A binder for this site on the DUF2795 domain-containing protein faces mixed chemistry. Leucines, alanines, a phenylalanine and a proline offer greasy surface, but they lie among acidic and polar side chains that must give up water to be covered.

The target sequence is: MGRNVHLNDIEPVLEELDYPISRDAVADQCDDVTLVLADGEENLGDLVAESGGDEFSSMDDLESEVFNLLPRHAVGEPYQSEGEG

The starting design, a helical minibinder of 67 residues, is: QQTVEELFEQLEQADSPSEAKSILRRLIEALKALTEFSEEFYDDLYDYLMIKFLYRLQRRRRRRARQ

The two are predicted to dock like this:
Amino acid sequence: MGRNVHLNDIEPVLEELDYPISRDAVADQCDDVTLVLADGEENLGDLVAESGGDEFSSMDDLESEVFNLLPRHAVGEPYQSEGEG
Amino acid sequence: QQTVEELFEQLEQADSPSEAKSILRRLIEALKALTEFSEEFYDDLYDYLMIKFLYRLQRRRRRRARQ
Repeated sequence: MGRNVHLNDIEPVLEELDYPISRDAVADQCDDVTLVLADGEENLGDLVAESGGDEFSSMDDLESEVFNLLPRHAVGEPYQSEGEG
Repeated sequence: QQTVEELFEQLEQADSPSEAKSILRRLIEALKALTEFSEEFYDDLYDYLMIKFLYRLQRRRRRRARQ
């Protein structure tokens, strides 16, 4: 059964993984993790699968990549205010 | 004594997700002292503000990279 996790509580989820861990292994092991966001939900495994990297050496490394990926994916907020307006 | 305004200013100046995480946790605590919402609401607010911060940080870093 899936797990619903807020960003504020993501650290325990990432801490349970065995580092170093591959992107595909994270995507597979976090496939049951749903990030509950202010305006919707995001599957953590699917999010990590979008990473350009192949491997994460620590939970800090993975957490940083998750935060880098979220602006492109979550909330559906486009880059519309980036000099076009 | 309330520091909500100061914490928002600190959030604007934060340069890493780790700084933002610490500031947001303090900001949520300060808001809980002023308001009475569910824990789910505060968790959603944290998530929203973190994502808005990440958008701003990404844009700032792109601008600095262009200079």

All structures and binding outcomes here are computed predictions rather than experimental measurements. Each mutant is made from the current lead and compared with it, and its substitutions are carried forward only if it becomes the new lead.

Q: The starting design has no reliable placement on the target, so no contacts can be assigned to its Glu40 or Tyr46, both in helix 3. What does E40W+Y46F do?

A: The mutant ranks worse, and its placement is still uncertain. Both substitutions make the helix less polar, but there are no contacts to explain the result.

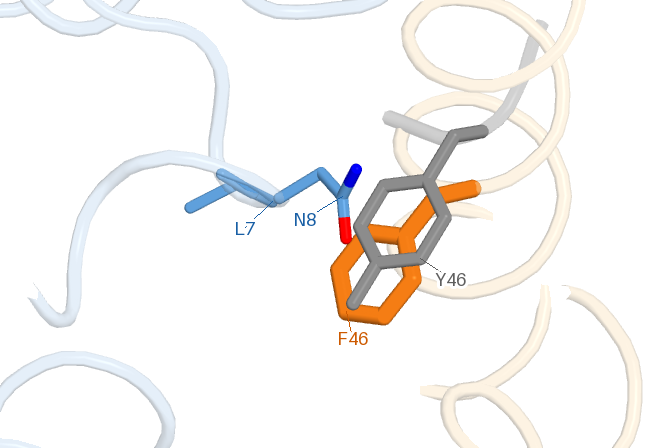
Y46F near target Leu7 and Asn8, with the old side chain in gray, the new one in orange and target residues in blue. Dashes in these pictures mark polar contacts in a single prediction; only those that persist from model to model count as bonds in the text.

Q: Binder Tyr48 and Leu54, also in helix 3, likewise have no known partners. How does Y48E+L54R fare, putting a charge at each position?

A: Predicted affinity falls, again without a dependable model of the complex. Losing hydrophobic surface may be the cost, though neither substitution is tested alone.

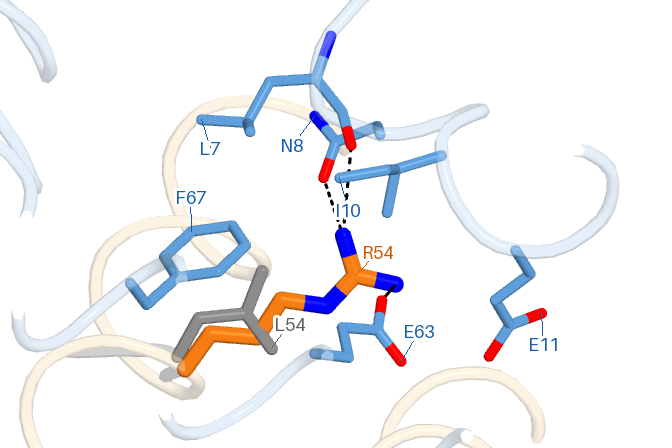
L54R, with the old binder laid onto the new pose, near target Leu7, Glu11, Glu63 and Phe67.

Q: Binder Ser18 is a short polar residue in helix 2, with no contacts yet defined. What follows from lengthening it with S18Q?

A: The modelled interface improves, and this mutant becomes the current lead. The binder now takes a well-defined position, with Gln18 hydrogen-bonded to target Glu63. Glutamine probably reaches an acidic group that is too distant for serine.

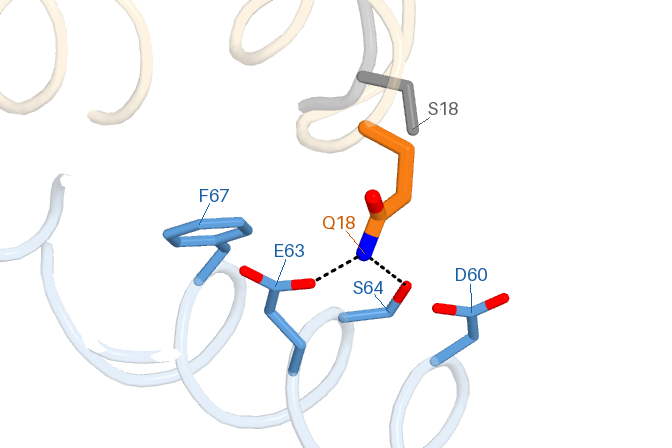
S18Q beside target Asp60, Glu63, Ser64 and Phe67.

Q: Gln1, in the loop that begins the binder, makes no lasting contact with the target. What is the effect of Q1P?

A: The ranking is essentially unchanged, so Gln1 stays. Proline finds no steady partner either, which suggests that this end of the chain matters little to the interface.

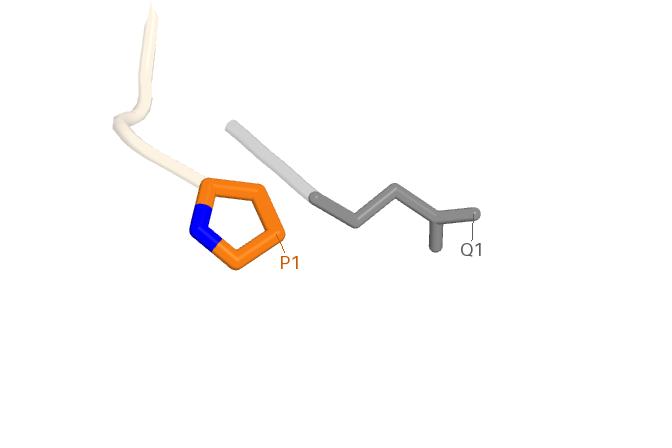
Q1P, with no target residue near enough to draw.

Q: Met50, in binder helix 3, rests against target Leu7. What happens with the shorter, polar side chain of M50N?

A: Computed binding goes down sharply, and the binder loses its defined position. Methionine's flexible, nonpolar chain can mould itself around a leucine, whereas asparagine likely leaves a gap and puts an amide where it has no partner.

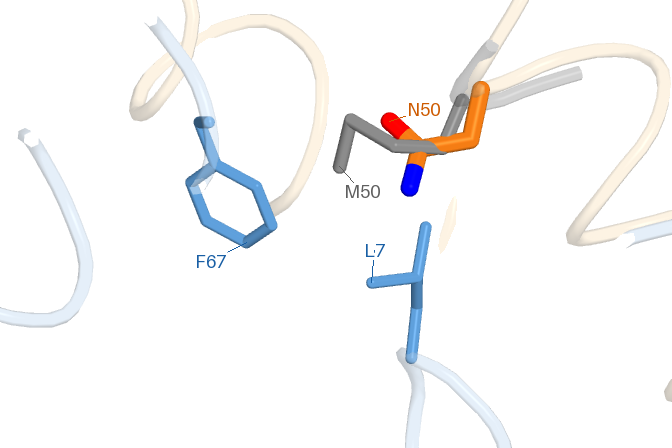
M50N, laid onto the earlier design's pose, beside target Leu7 and Phe67.

Q: Lys21, in binder helix 2, forms salt bridges with target Glu11 and Glu63. How does K21R, which keeps the charge, compare?

A: The modelled interaction gets weaker, and the mutant cannot be placed with confidence. Charge alone seems insufficient here. Lysine's compact ammonium group may fit between the glutamates better than arginine's broad, flat tip.

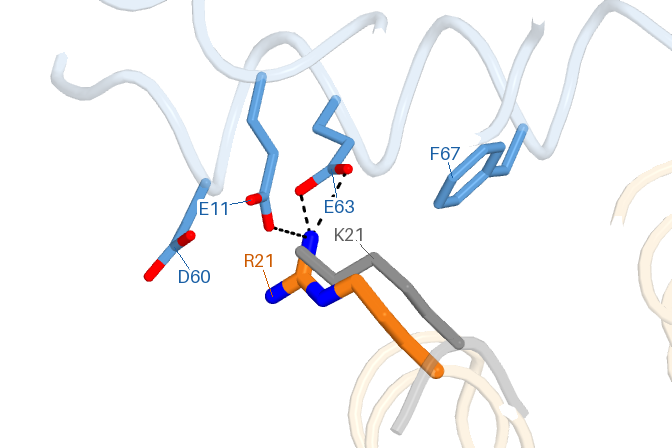
K21R among target Glu11, Asp60, Glu63 and Phe67.

Q: Pro17, in binder helix 2, lies against target Phe67. What comes of offering that ring an aromatic neighbour through P17Y?

A: This mutant ranks worse and has no settled position on the target. Aromatic rings can pack well together, but tyrosine may be too long or rigid for this spot.

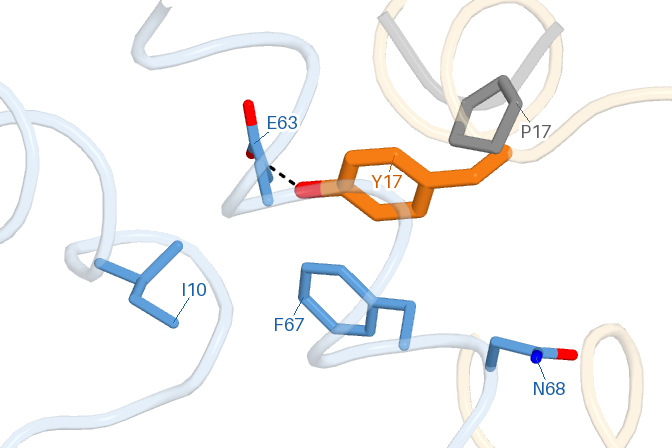
P17Y near target Ile10, Glu63, Phe67 and Asn68.

Q: Binder Arg25, in helix 2, pairs with target Glu11 and hydrogen-bonds to the side chain and backbone of target Asn8. Binder Asp47, in helix 3, hydrogen-bonds to target His6 and the backbone of Leu7, and also leans on that leucine. What does R25S+D47M do?

A: The modelled interface deteriorates badly, leaving no trustworthy arrangement. Serine lacks arginine's reach and methionine cannot reproduce aspartate's hydrogen bonds, but the loss cannot be divided between them.

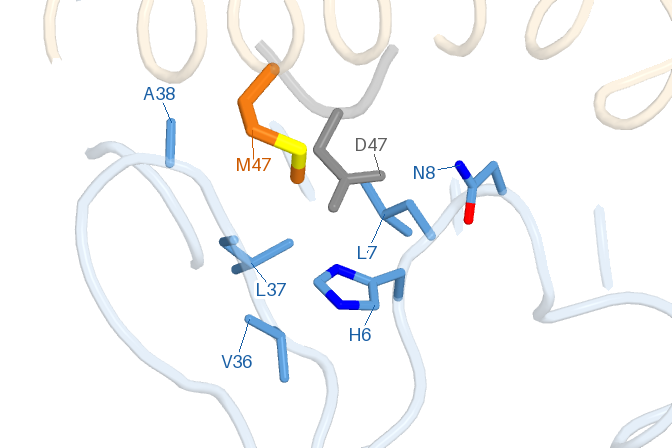
D47M near target His6, Leu7, Asn8, Leu37 and Ala38.

Q: Leu54, in binder helix 3, sits against target Phe67 and Pro71. How does L54Y turn out?

A: Predicted affinity falls, and the binder's placement becomes uncertain. A plausible reading is that the surface formed by these rings accommodates a compact aliphatic group more easily than a large phenol.

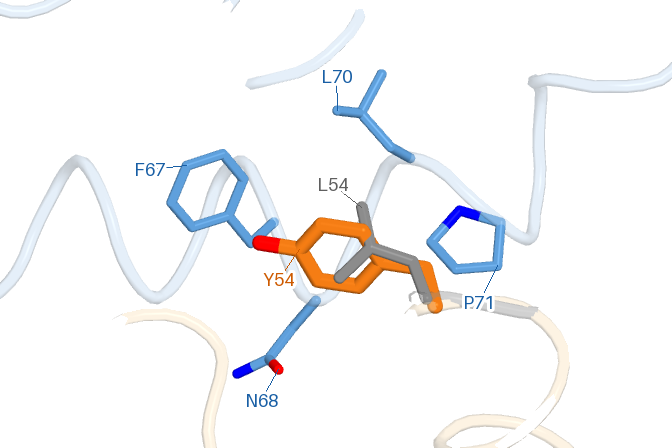
L54Y, laid onto the earlier design's pose, near target Phe67, Asn68, Leu70 and Pro71.

Q: Binder Arg25 still engages target Asn8 and Glu11 in the current lead. What is the result of R25L on its own?

A: Computed binding goes down, with no clear binding arrangement. Leucine's side chain offers neither charge nor hydrogen bonds, so this position appears to need a polar tip facing the target.

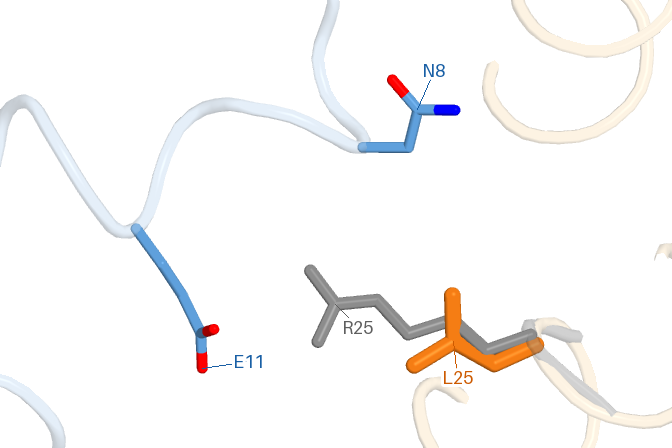
R25L beside target Asn8 and Glu11.

Q: In binder helix 3, Asp43 touches target His6 and lies near the like charge of target Asp9, while Tyr46 lies against target Asn8. What does D43L+Y46E bring?

A: The mutant ranks far worse, and its contacts can no longer be assigned. It removes an acid near target Asp9 but adds another a helical turn away and gives up the tyrosine ring. Either substitution could be responsible.

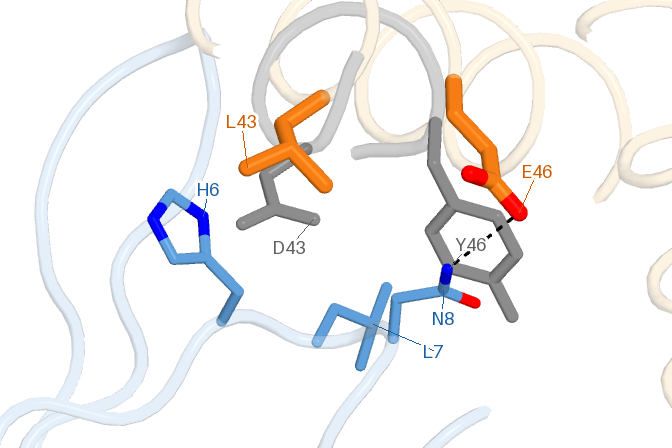
D43L+Y46E near target His6, Leu7 and Asn8.

Q: Binder Asp47 hydrogen-bonds to target His6 and the Leu7 backbone while touching Leu7. What happens when D47S makes it small and neutral?

A: The modelled interaction gets stronger, and D47S joins S18Q in the current lead. Ser47 gives up the old hydrogen bonds, nestles against target Leu7 and Leu37, and hydrogen-bonds to the backbone of target Ala38. Binder Asp44 takes over from binder Tyr48 against that alanine, and binder Ile51 loses touch with target Leu70. A small hydroxyl is probably easier to bury between leucines than a charged carboxylate.

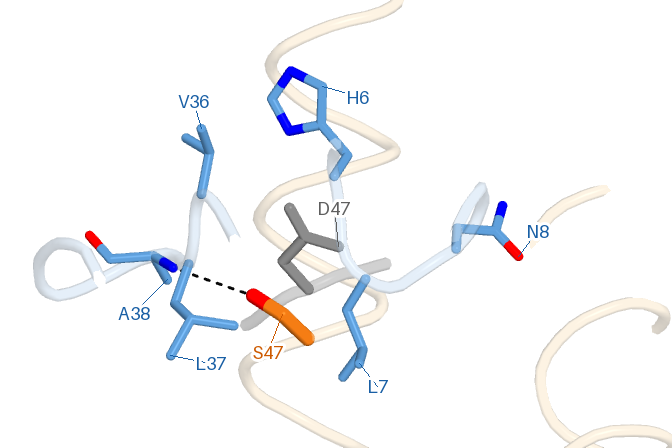
D47S among target His6, Leu7, Leu37 and Ala38.

Q: Binder Ser47 now meets target Leu7, Leu37 and Ala38, and Ile51, a turn along helix 3, contacts target Leu37, Ala74 and Val75. How does S47Y+I51V fare, enlarging one and trimming the other?

A: Predicted affinity falls steeply. The binder shifts, with Tyr47 lying against target Leu37, Ala38 and Ala74. Val51 has no lasting contact, and binder Met50 leaves target Leu7. The tyrosine may wedge the helix out of place, although the shorter valine could contribute too.

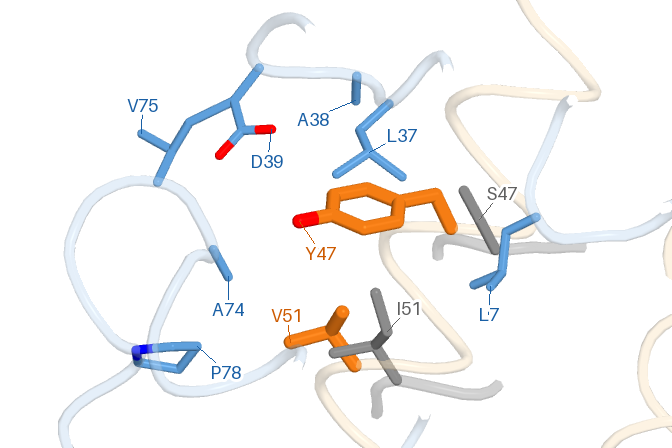
S47Y+I51V near target Leu7, Leu37, Ala38, Ala74 and Val75.

Q: Binder Pro17 and Leu54 both touch target Phe67, and Leu54 also meets target Pro71. What is the outcome of P17I+L54V?

A: The modelled interface improves, and both substitutions enter the current lead. Ile17 covers target Ser64, Phe67 and Asn68, while Val54 meets target Phe67, Asn68 and Pro71. Elsewhere, binder Gln18 gains contact with target Asp60, binder Ile51 returns to target Leu70, and binder Asp43 gains a hydrogen bond to target Asn8 as binder Arg25 loses one. Compact branched side chains seem to fit around the phenylalanine better than the tyrosines did, but the credit belongs to the pair.

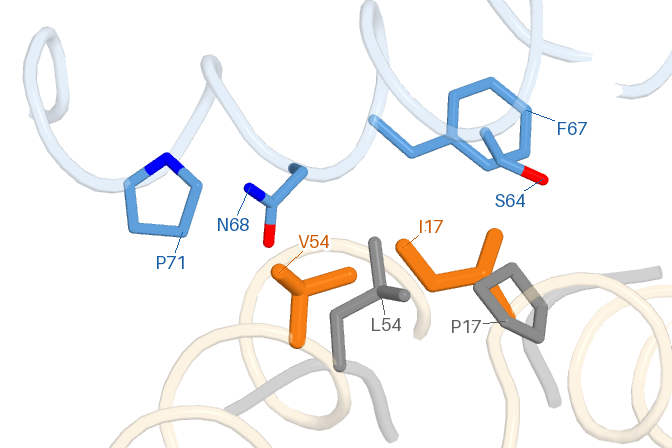
P17I+L54V around target Ser64, Phe67, Asn68 and Pro71.

Q: Binder Asp43 touches target His6 and hydrogen-bonds to target Asn8, still close to the target's acidic Asp9. Gln58, in binder helix 3, hydrogen-bonds to the backbone and side chain of target Asn68. What does D43N+Q58R do?

A: It ranks worse. Asn43 removes the charge conflict, keeps the other contacts and adds a hydrogen bond to target His6, but Arg58 only grazes target Asn68 and Pro71. Losing glutamine's hydrogen bonds may outweigh any gain, though the effects are not separated.

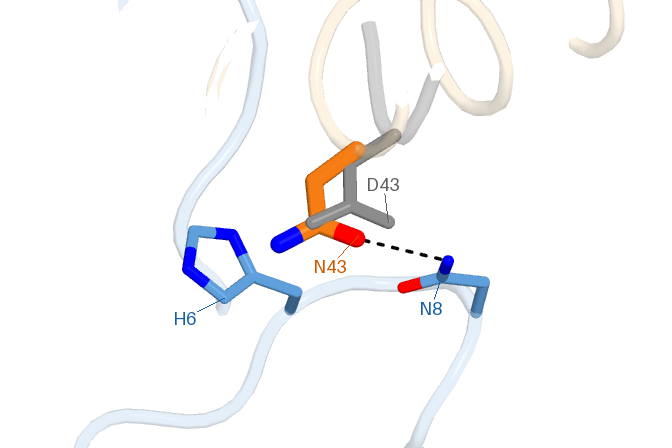
D43N beside target His6 and Asn8.

Q: Binder Arg25 retains its salt bridge to target Glu11, and Tyr55, in binder helix 3, rests on target Pro71. How does R25K+Y55I compare?

A: Computed binding goes up, making this mutant the current lead. Lys25 trades the salt bridge for a hydrogen bond to the backbone of target Asn8, and Ile55 keeps the proline contact. Unlike the serine and leucine tried at position 25, lysine combines length with a charged, hydrogen-donating tip, which may be why it is accepted. The contacts do not reveal which substitution supplies the gain.

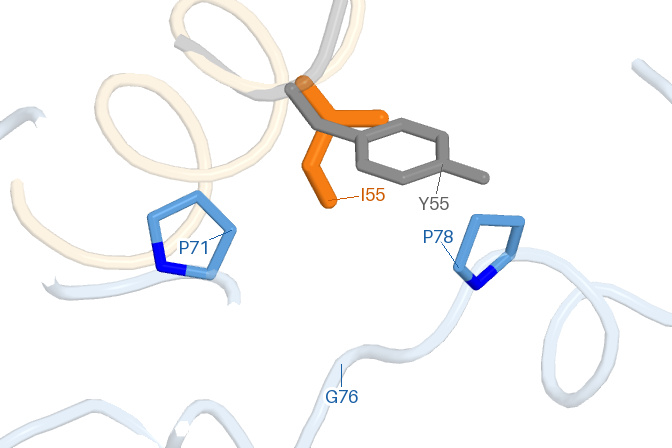
Y55I near target Pro71, Gly76 and Pro78.

Q: Leu27, in binder helix 2, has no steady partner on the target, while binder Gln58 hydrogen-bonds to the backbone and side chain of target Asn68. What follows from L27I+Q58R?

A: The modelled interaction gets weaker. Ile27 makes no lasting contact, and Arg58 bonds to the side chain of target Asn68 but misses its backbone. Both mutants carrying Q58R lose ground, which points to glutamine's amide as the better match, although arginine is never tested alone.

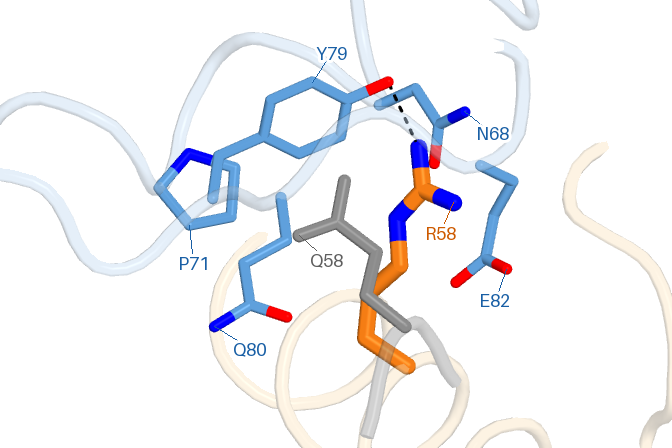
Q58R near target Asn68, Pro71, Tyr79, Gln80 and Glu82.

Q: Binder Gln10, in helix 1, and Ser22, in helix 2, make no consistent contact with the target. What does Q10L+S22R do?

A: Predicted affinity holds about level, and the current lead is kept. Neither new side chain engages the target. Binder Lys25 loses its hydrogen bond to the backbone of target Asn8, hinting that this particular bond is not decisive.

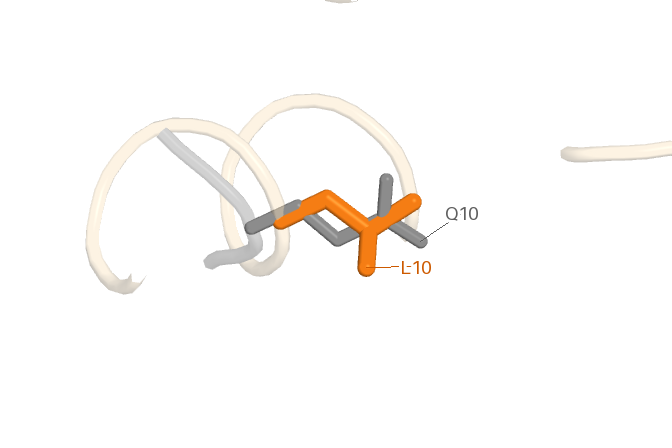
Q10L, with no target residue within drawing range.

The best design overall carries P17I+S18Q+R25K+D47S+L54V+Y55I. It ranks far better than the start and has a confidently predicted interface.

Its sequence is: QQTVEELFEQLEQADSIQEAKSILKRLIEALKALTEFSEEFYDDLYSYLMIKFVIRLQRRRRRRARQ

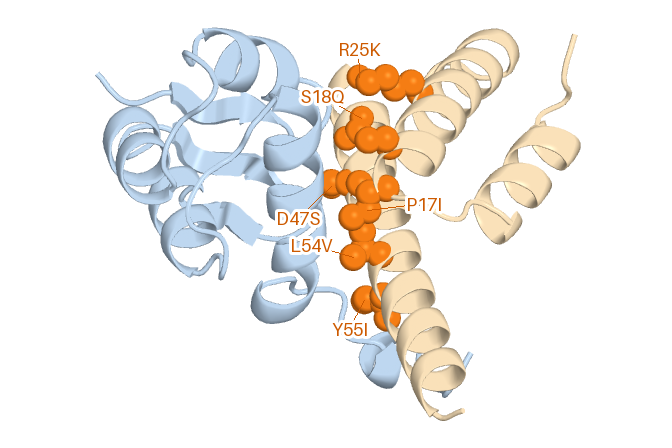
The whole final complex, with the target in pale blue, the binder in pale orange and side chains that differ from the start as orange spheres.

The predictions favor a binder whose helices 2 and 3 cover the target's nonpolar surface with aliphatic side chains of moderate size. Binder Ile17, Met50 and Val54 surround target Phe67, with Met50 also reaching target Leu7. Binder Ile51 meets target Leu70, and binder Val54 and Ile55 cover target Pro71. Position 47 does best with a small, neutral serine between target Leu7 and Leu37, while binder Asp43, Asp44 and Tyr46 extend the contact nearby.

Around this patch, the models favor polar groups of suitable reach and shape. These are glutamine at 18 for target Asp60, Glu63 and Ser64, lysine at 21 for target Glu11 and Glu63, a long basic side chain at 25 near target Asn8, and glutamine at 58 for target Asn68. They disfavor tyrosine at binder positions 17 and 54, asparagine at 50, leucine at 25 and arginine at 21. On the less certain evidence of paired substitutions, they also argue against bulk at 47, replacing Tyr46, and arginine at 58.